Mutations in an antibody Fv against a Reinekea sulfurtransferase

The target was the rhodanese-related protein sulfurtransferase from Reinekea: MFGFLKKLFADDTDALLDALRQGASIIDVRSAAEFSSGSVTGAINIAHTDIGNAQIQIATLSVPIIVCCASGMRSSMALEELKRMGFDPVINGKTWNRIEQLKQKL

The starting Fv, with heavy (HC) and light (LC) chains each numbered sequentially, was: VH: EVQLVQSGAEVKKPGESLKISCKGSGYDFKKYFIGWVRQMPGKGLEWMGIIYPGQSITRYSPSFQGQVTISADKSISTAYLQWSSLKASDTAMYYCARLVIGGGSLRFDIWGQGTMVTVSS VL: DIQMTQSPSTLSASVGDRVTITCRASQSIGNYIAWYQQRPGKAPKLLIYKASNLASGVPSRFSGSGSGTEFTLTISSLQPDDFATYYCQHGRIGRLILTFGQGTKVEIK

Computed backbone of the complex, before any changes:
């Protein structure tokens, strides 16, 4: 039980930091309204429901690709869709605040 | 019917400029990449670069970066390949092809008929 | 950069023969490979994409297999129209770089 919860919160931090060091592309998968209220510096907005229709736009981005949202739920859905579409590496950054905080450590 | 129709054969001298064309029809031209592929006489296929006309995004093969210019005019559904100063070694068949993306794979599903370019003194 | 190497460079075969062409990638490319046929004097034609999927209108005697670094194109029973040059090609989303193999010419024996 506790190992599962710890894995949920901690197991992708090193991969996320490595991706940020490589200059990863960041997609905020929240709504346009949410994005306009603030996000990670340099992120682009593609709502999670639009990921499947944005293949060309996403193809022009640099890998690795980091997805984020408000709570991690929409970013998890977007991650699975990106993997299904063939994108690699793709990383669930969970919340955009988390990514912004990690970028400040770089 | 989805088609790519290329401009006609060219006979040029070294140092001359050239712009050849590739016109798409039967599909929404600006929503697909167009690639250019060179085939020197008796040789294989060489990818030169691609363009996404909808946003004028280009990518060149390292071997062709700075050697040619790829452009498009989406209002007339046409892509272009251009040399500012031709060399005899530019003698080749040049194909345009529509690039499609599916399941992460990039492939050329529709090809133009080719434009033969001959550069000789 | 990924290099694609085909073997053999040339093969001789008769109508009805089973023909196998190999393509090797310099590093793992998953299944992000396509195969093309080019008949003399004609533009290339897509045969196979994503290693094993037949393109529209391609006869079932053509098949593809492989993953990682080694891929094959097989013609189960060679027909007269199959005397051509075959190319493998790698390209995947996120890099927008494409690479062809050097080609395999299938000649009449």
């Amino acid at each position: 039980m506790f190992g599962f919860l710890k894995k949920l919160f901690a197991d992708d931090t090193d991969a996320l930091l490595d991706a940020l060091r490589q200059g990863a592309s960041i997609i905020d998968v929240r709504s346009a309204a949410e994005f306009s209220s603030g996000s990670v510096t340099g992120a682009i907005n593609i709502a999670h429901t639009d990921i499947g229709n944005a293949q060309i736009q996403i193809a022009t981005l640099s890998v690795p690709i980091i997805v984020c949202c408000a709570s991690g739920m929409r970013s998890s859905m977007a991650l699975e869709e990106l993997k299904r579409m063939g994108f690699d590496p793709v990383i669930n950054g969970k919340t955009w605040n988390r990514i912004e905080q990690l970028k400040q450590k770089l | 019917e989805v088609q790519l129709v290329q401009s006609g054969a060219e006979v040029k001298k070294p140092g001359e400029s050239l712009k050849i064309s590739c016109k798409g029809s039967g599909y929404d031209f600006k929503k697909y990449f167009i690639g250019w592929v060179r085939q020197m006489p008796g040789k294989g296929l060489e990818w030169m670069g691609i363009i996404y006309p909808g946003q004028s995004i280009t990518r060149y093969s390292p071997s062709f970066q700075g050697q040619v210019t790829i452009s498009a005019d989406k209002s007339i559904s046409t892509a272009y390949l251009q040399w500012s100063s031709l060399k005899a070694s530019d003698t080749a068949m040049y194909y345009c092809a529509r690039l499609v993306i599916g399941g992460g794979s990039l492939r050329f599903d529709i090809w133009g008929q080719g434009t033969m370019v001959t550069v000789s003194s | 950069d990924i290099q694609m190497t085909q073997s053999p460079s040339t093969l001789s075969a008769s109508v009805g023969d089973r023909v196998t062409i190999t393509c090797r990638a310099s590093q793992s490319i998953g299944n992000y490979i396509a195969w093309y046929q080019q008949r003399p004097g004609k533009a290339p034609k897509l045969l196979i994409y994503k290693a094993s999927n037949l393109a529209s209108g391609v006869p079932s005697r053509f098949s593809g297999s492989g993953s990682g670094t080694e891929f094959t194109l097989t013609i189960s029973s060679l027909q007269p129209d199959d005397f051509a040059t075959y190319y493998c090609q790698h390209g995947r989303i996120g890099r927008l770089i494409l690479t062809f193999g050097q080609g395999t010419k299938v000649e009449i024996k």

All structures, and all gains or losses in binding, were computed rather than measured.

The first variant carried HC I57→E in CDR-H2. The isoleucine had no assignable partners, since the starting Fv could not be placed reliably on the target. What the mutation did was reduce predicted binding. The variant could not be placed either, so no contact explained the loss, and the start remained the reference.

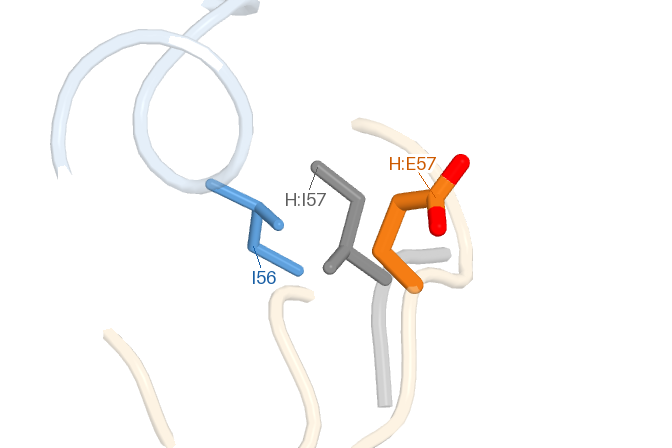
HC I57→E near target I56, with the old binder overlaid on the new pose (old side chain gray, new orange, target blue). These views use one predicted model apiece and draw its polar contacts as dashes; a bond that most other predictions lack is treated as absent in the text.

HC I101→R/G103→Y changed two CDR-H3 residues whose partners were likewise unknown. With these larger side chains, expected affinity decreased. The binding mode stayed unresolved, and neither mutation could be singled out.

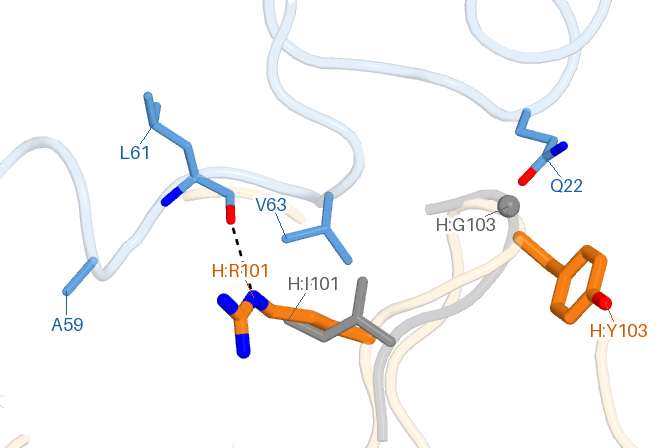
HC I101→R/G103→Y with target Q22, A59, L61 and V63, the old binder overlaid on the new pose.

LC R95→G removed a CDR-L3 side chain that had no defined contacts. This pushed predicted binding upward, and the variant became the reference. A credible pose emerged, with main-chain hydrogen bonds from LC G95 to target A59, in a helix, and L61, in the adjoining loop. Glycine's small size and flexibility probably let the backbones meet.

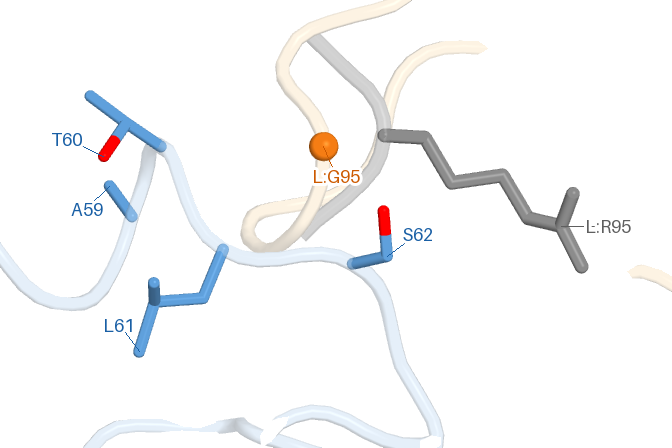
LC R95→G with target A59, T60, L61 and S62.

Next door, LC L96→V shortened a leucine that rested against target A59 and T60. The variant's computed affinity was far lower than the reference's, and its placement became uncertain. Valine may have been too short to secure the loop against the helix.

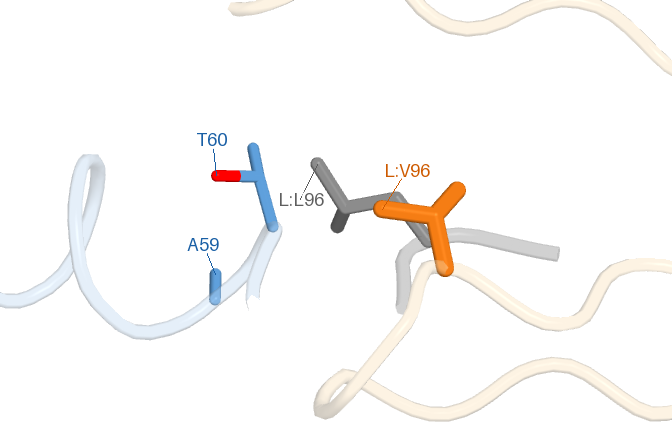
LC L96→V with target A59 and T60.

HC R59→K/LC I97→R replaced a CDR-H2 arginine that packed and hydrogen-bonded with target T60, and a CDR-L3 isoleucine with no lasting partner. The pair boosted predicted binding and was carried forward. HC K59 made no persistent contact, but LC R97 bonded to the backbone of target D88, and LC L96 gained a main-chain bond to target A59. These new hydrogen bonds plausibly outweighed the lost contacts.

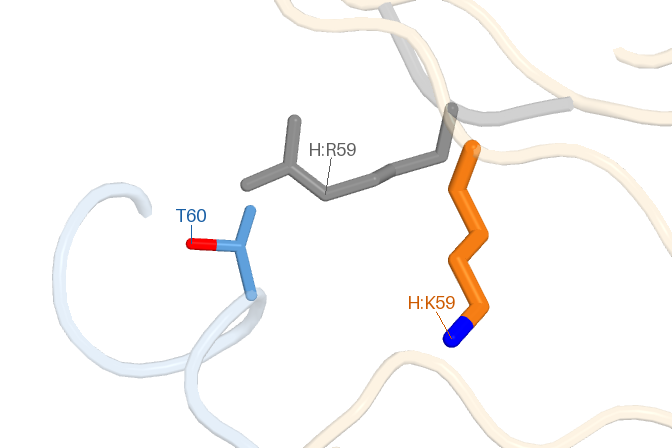
HC R59→K with target T60.

HC G103→P/LC G95→R altered two glycines, the first grazing target M85 and G86, the second bonded to target A59 and L61. With both replaced, expected affinity fell steeply, and no dependable pose remained. Restoring the arginine probably undid the close backbone approach, though proline could also have distorted CDR-H3.

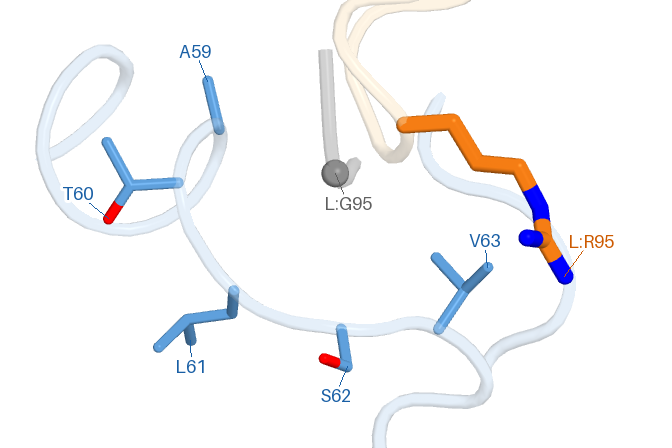
LC G95→R with target A59 through V63.

LC Y32→S/R97→W exchanged a CDR-L1 tyrosine that brushed target G86 and the arginine bonded to target D88. This drove modelled binding sharply downward. Neither new residue held a contact. LC R92 lost its hydrogen bond to target G86 and lay against target V63 instead, HC G104 lost its main-chain bond to target M85, and LC I93 left target A59. Tryptophan probably could not replace arginine's long, flexible hydrogen-bond donor, although the serine may have shared the blame.

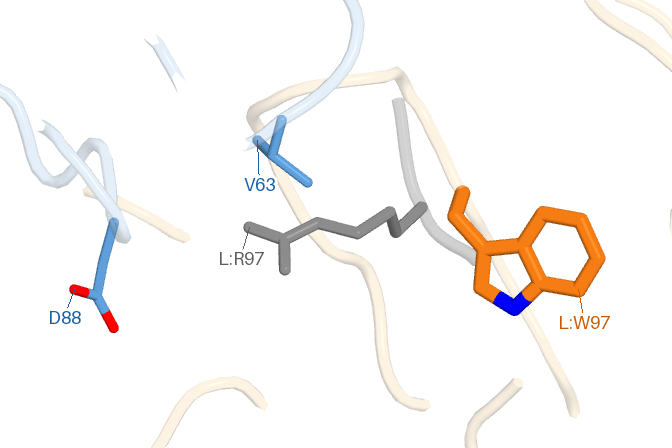
LC R97→W with target V63 and D88.

HC G103→R/LC L96→Y enlarged the glycine beside target M85 and G86 and the leucine that bonded to target A59 and packed on target A59 and T60. Computed affinity came out below the reference's. HC R103 only skimmed target M85, as LC Y96 did target T60. HC F33 gained packing on target T60, but LC G94 and G95 lost their main-chain bonds to target A59, suggesting that the tyrosine ring displaced CDR-L3.

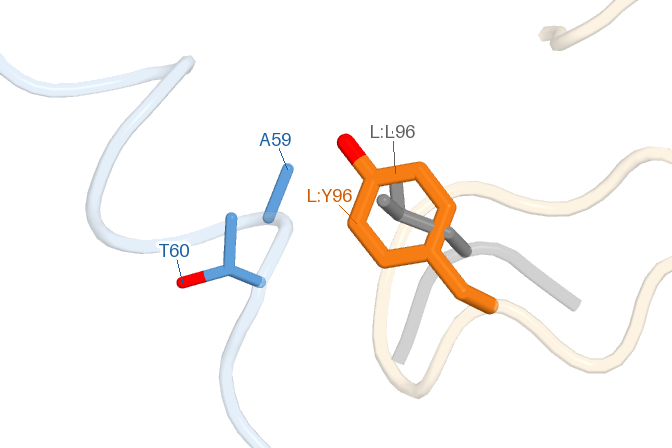
LC L96→Y with target A59 and T60.

LC I93→V/L96→I changed that leucine again, along with an isoleucine lying against target Q55, A59, G86 and F87. The effect was to raise predicted binding, and this became the reference. LC V93 retained target A59 and F87, while LC I96 kept all the leucine's contacts. HC F33 picked up target T60, and HC K59 bonded to that threonine's backbone. The reshaped aliphatic pair may have let the heavy chain settle closer.

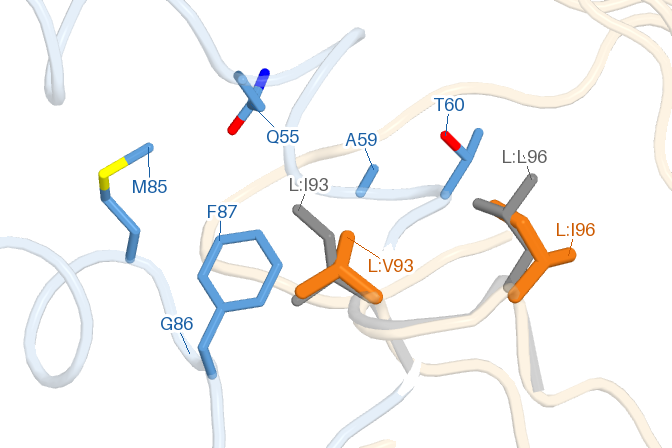
LC I93→V/L96→I with target Q55, A59, T60 and M85 through F87.

HC Y52→W/LC N31→I replaced a CDR-H2 tyrosine packed against target I56 and a CDR-L1 asparagine with no regular partner. Expected affinity stayed about level, and the reference was retained. HC W52 reached target Q57 as well as I56, while LC I31 remained unengaged. HC F33 gained target A59 and HC I101 gained target I56, but LC I96 lost its main-chain bond to target A59, perhaps cancelling the extra packing.

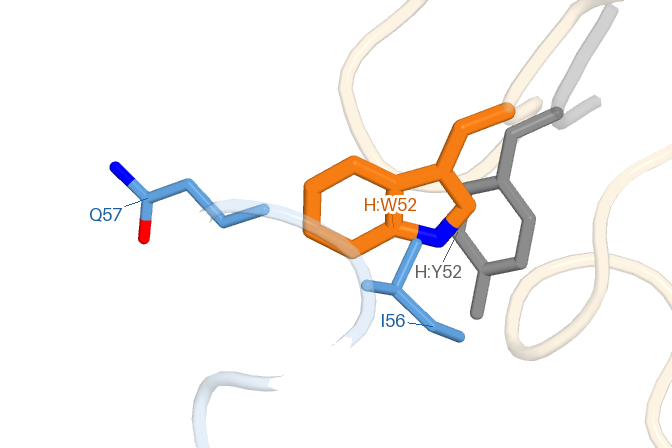
HC Y52→W with target I56 and Q57.

HC I101→M/LC G94→E changed an isoleucine resting on target Q55 and a glycine bonded to the backbone of target A59. This sent predicted binding far down, leaving no trustworthy pose. Glutamate probably crowded the closely paired backbones, though its effect was not separated from the methionine's.

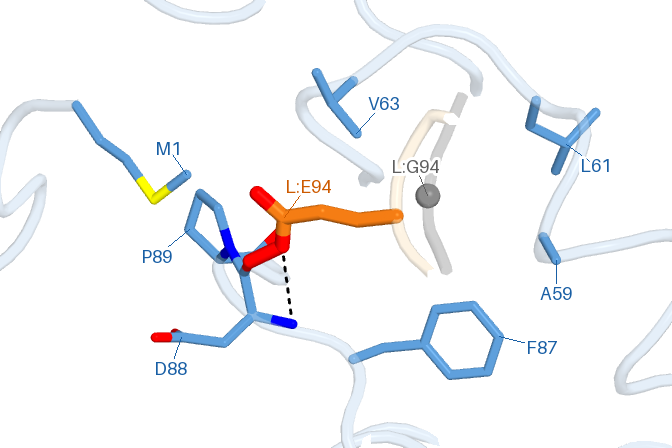
LC G94→E with target residues including A59, L61, V63, F87 and D88.

LC Y32→H/R92→S replaced the tyrosine grazing target G86 and the arginine bonded to that glycine's backbone. The variant's computed affinity was much lower than the reference's. LC H32 kept the glancing contact, but LC S92 held nothing, and HC K59 lost its bond to target T60. The likeliest cause was that serine could not reach the carbonyl that arginine had.

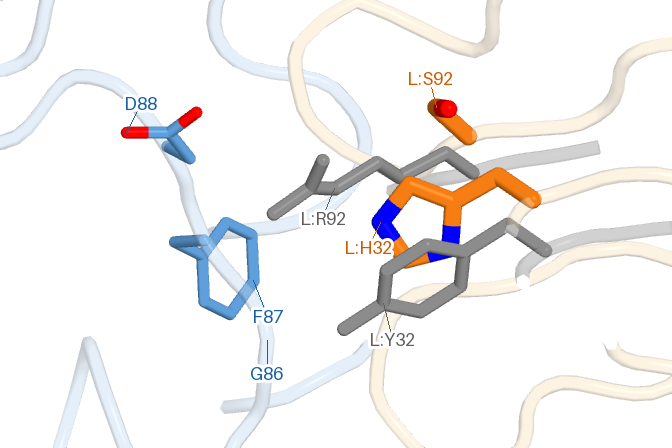
LC Y32→H/R92→S with target G86, F87 and D88.

HC Y52→W/G102→L changed the tyrosine on target I56 and a CDR-H3 glycine without a stable contact. Together they improved predicted binding and gave a new reference. HC W52 again spanned target I56 and Q57, and HC F33 gained target A59, but this time LC I96 kept its main-chain bond. The broader ring plausibly helped. HC L102 found no steady partner, so contacts did not explain any part it played.

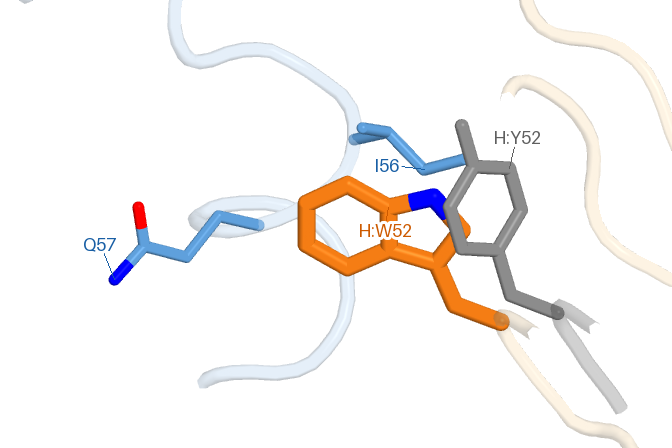
HC Y52→W with target I56 and Q57.

HC G103→Q/LC R97→L altered the glycine skimming target M85 and G86 and the arginine bonded to target D88. With these mutations, expected affinity decreased. HC Q103 only brushed target Q55, M85 and G86, and LC L97 made no lasting contact. Leucine's side chain cannot donate a hydrogen bond, which probably contributed.

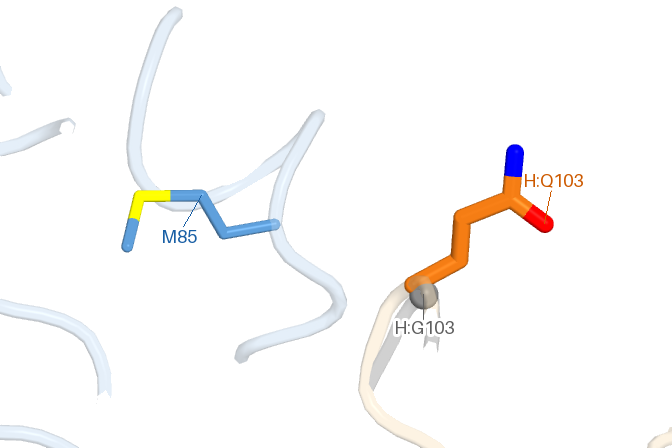
HC G103→Q with target M85.

LC R92→Q/V93→L replaced the arginine bonded to target G86 and the valine against target A59 and F87. This pushed modelled binding steeply downward, and the Fv could no longer be positioned with confidence. Glutamine may have fallen short, like serine, or leucine may have fitted poorly where β-branched residues had sat.

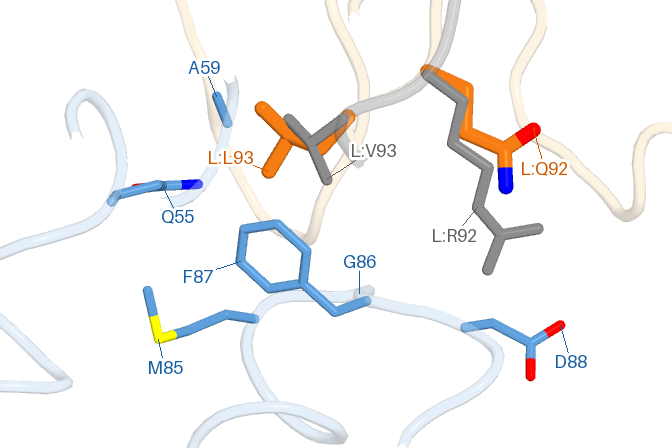
LC R92→Q/V93→L with target Q55, A59 and M85 through D88.

HC F33→W/LC I96→V changed the CDR-H1 phenylalanine covering target I56, A59 and T60 and the isoleucine holding target A59 and T60. Predicted affinity was far below the reference's. Both new residues lost target A59, HC I57 left target T60, and LC R97 lost its bond to target D88. Valine had already been costly here alone, so the tryptophan's share was unclear.

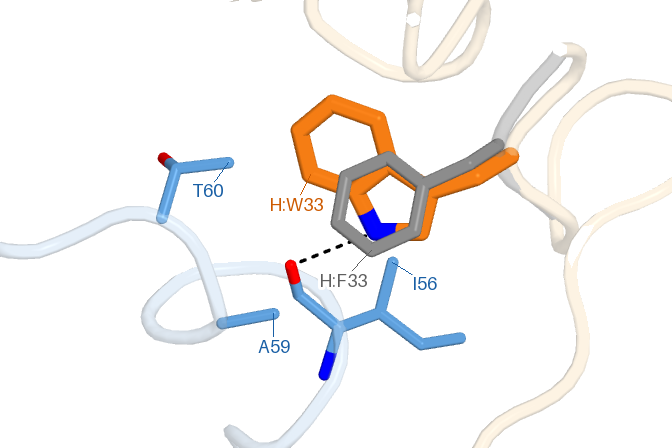
HC F33→W with target I56, A59 and T60.

The best design overall carried HC Y52→W/R59→K/G102→L and LC I93→V/R95→G/L96→I/I97→R. It was predicted to bind far better than the start, with an interface modelled at moderate confidence. Its sequence was: VH: EVQLVQSGAEVKKPGESLKISCKGSGYDFKKYFIGWVRQMPGKGLEWMGIIWPGQSITKYSPSFQGQVTISADKSISTAYLQWSSLKASDTAMYYCARLVILGGSLRFDIWGQGTMVTVSS VL: DIQMTQSPSTLSASVGDRVTITCRASQSIGNYIAWYQQRPGKAPKLLIYKASNLASGVPSRFSGSGSGTEFTLTISSLQPDDFATYYCQHGRVGGIRLTFGQGTKVEIK

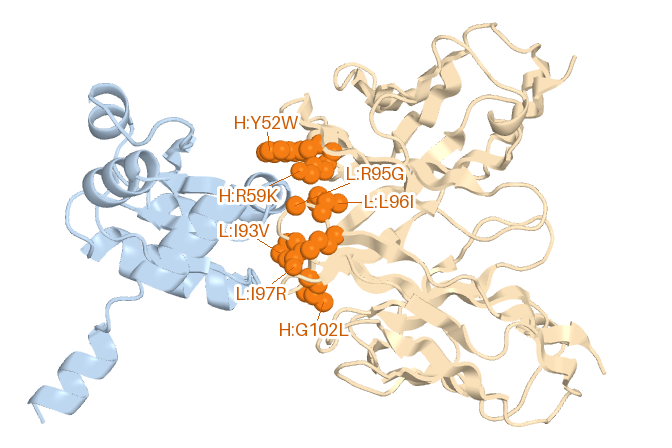
The final complex, target pale blue and binder pale orange, with side chains that differ from the start as orange spheres.

The predictions favored a binder that gripped this target's backbone, chiefly through CDR-L3. Glycines at LC 94 and 95 bonded to target A59, the latter also to target L61. Arginines at LC 92 and 97 reached the backbone of target G86 and D88, and HC G104 paired with target M85. Around these bonds the models preferred fitted hydrophobic side chains: valine at LC 93 against target A59 and F87, and isoleucine or leucine at LC 96 against target A59 and T60. Aromatics at HC 33 and 52 and isoleucines at HC 57 and 101 covered the target helix from Q55 to T60.

The clearest things to avoid were arginine at LC 95, valine at LC 96 and glutamate at HC 57. On the weaker evidence of paired mutations, the predictions also disfavored replacing LC R92 or R97, putting glutamate at LC 94 or tyrosine at LC 96, and giving up the glycine at HC 103.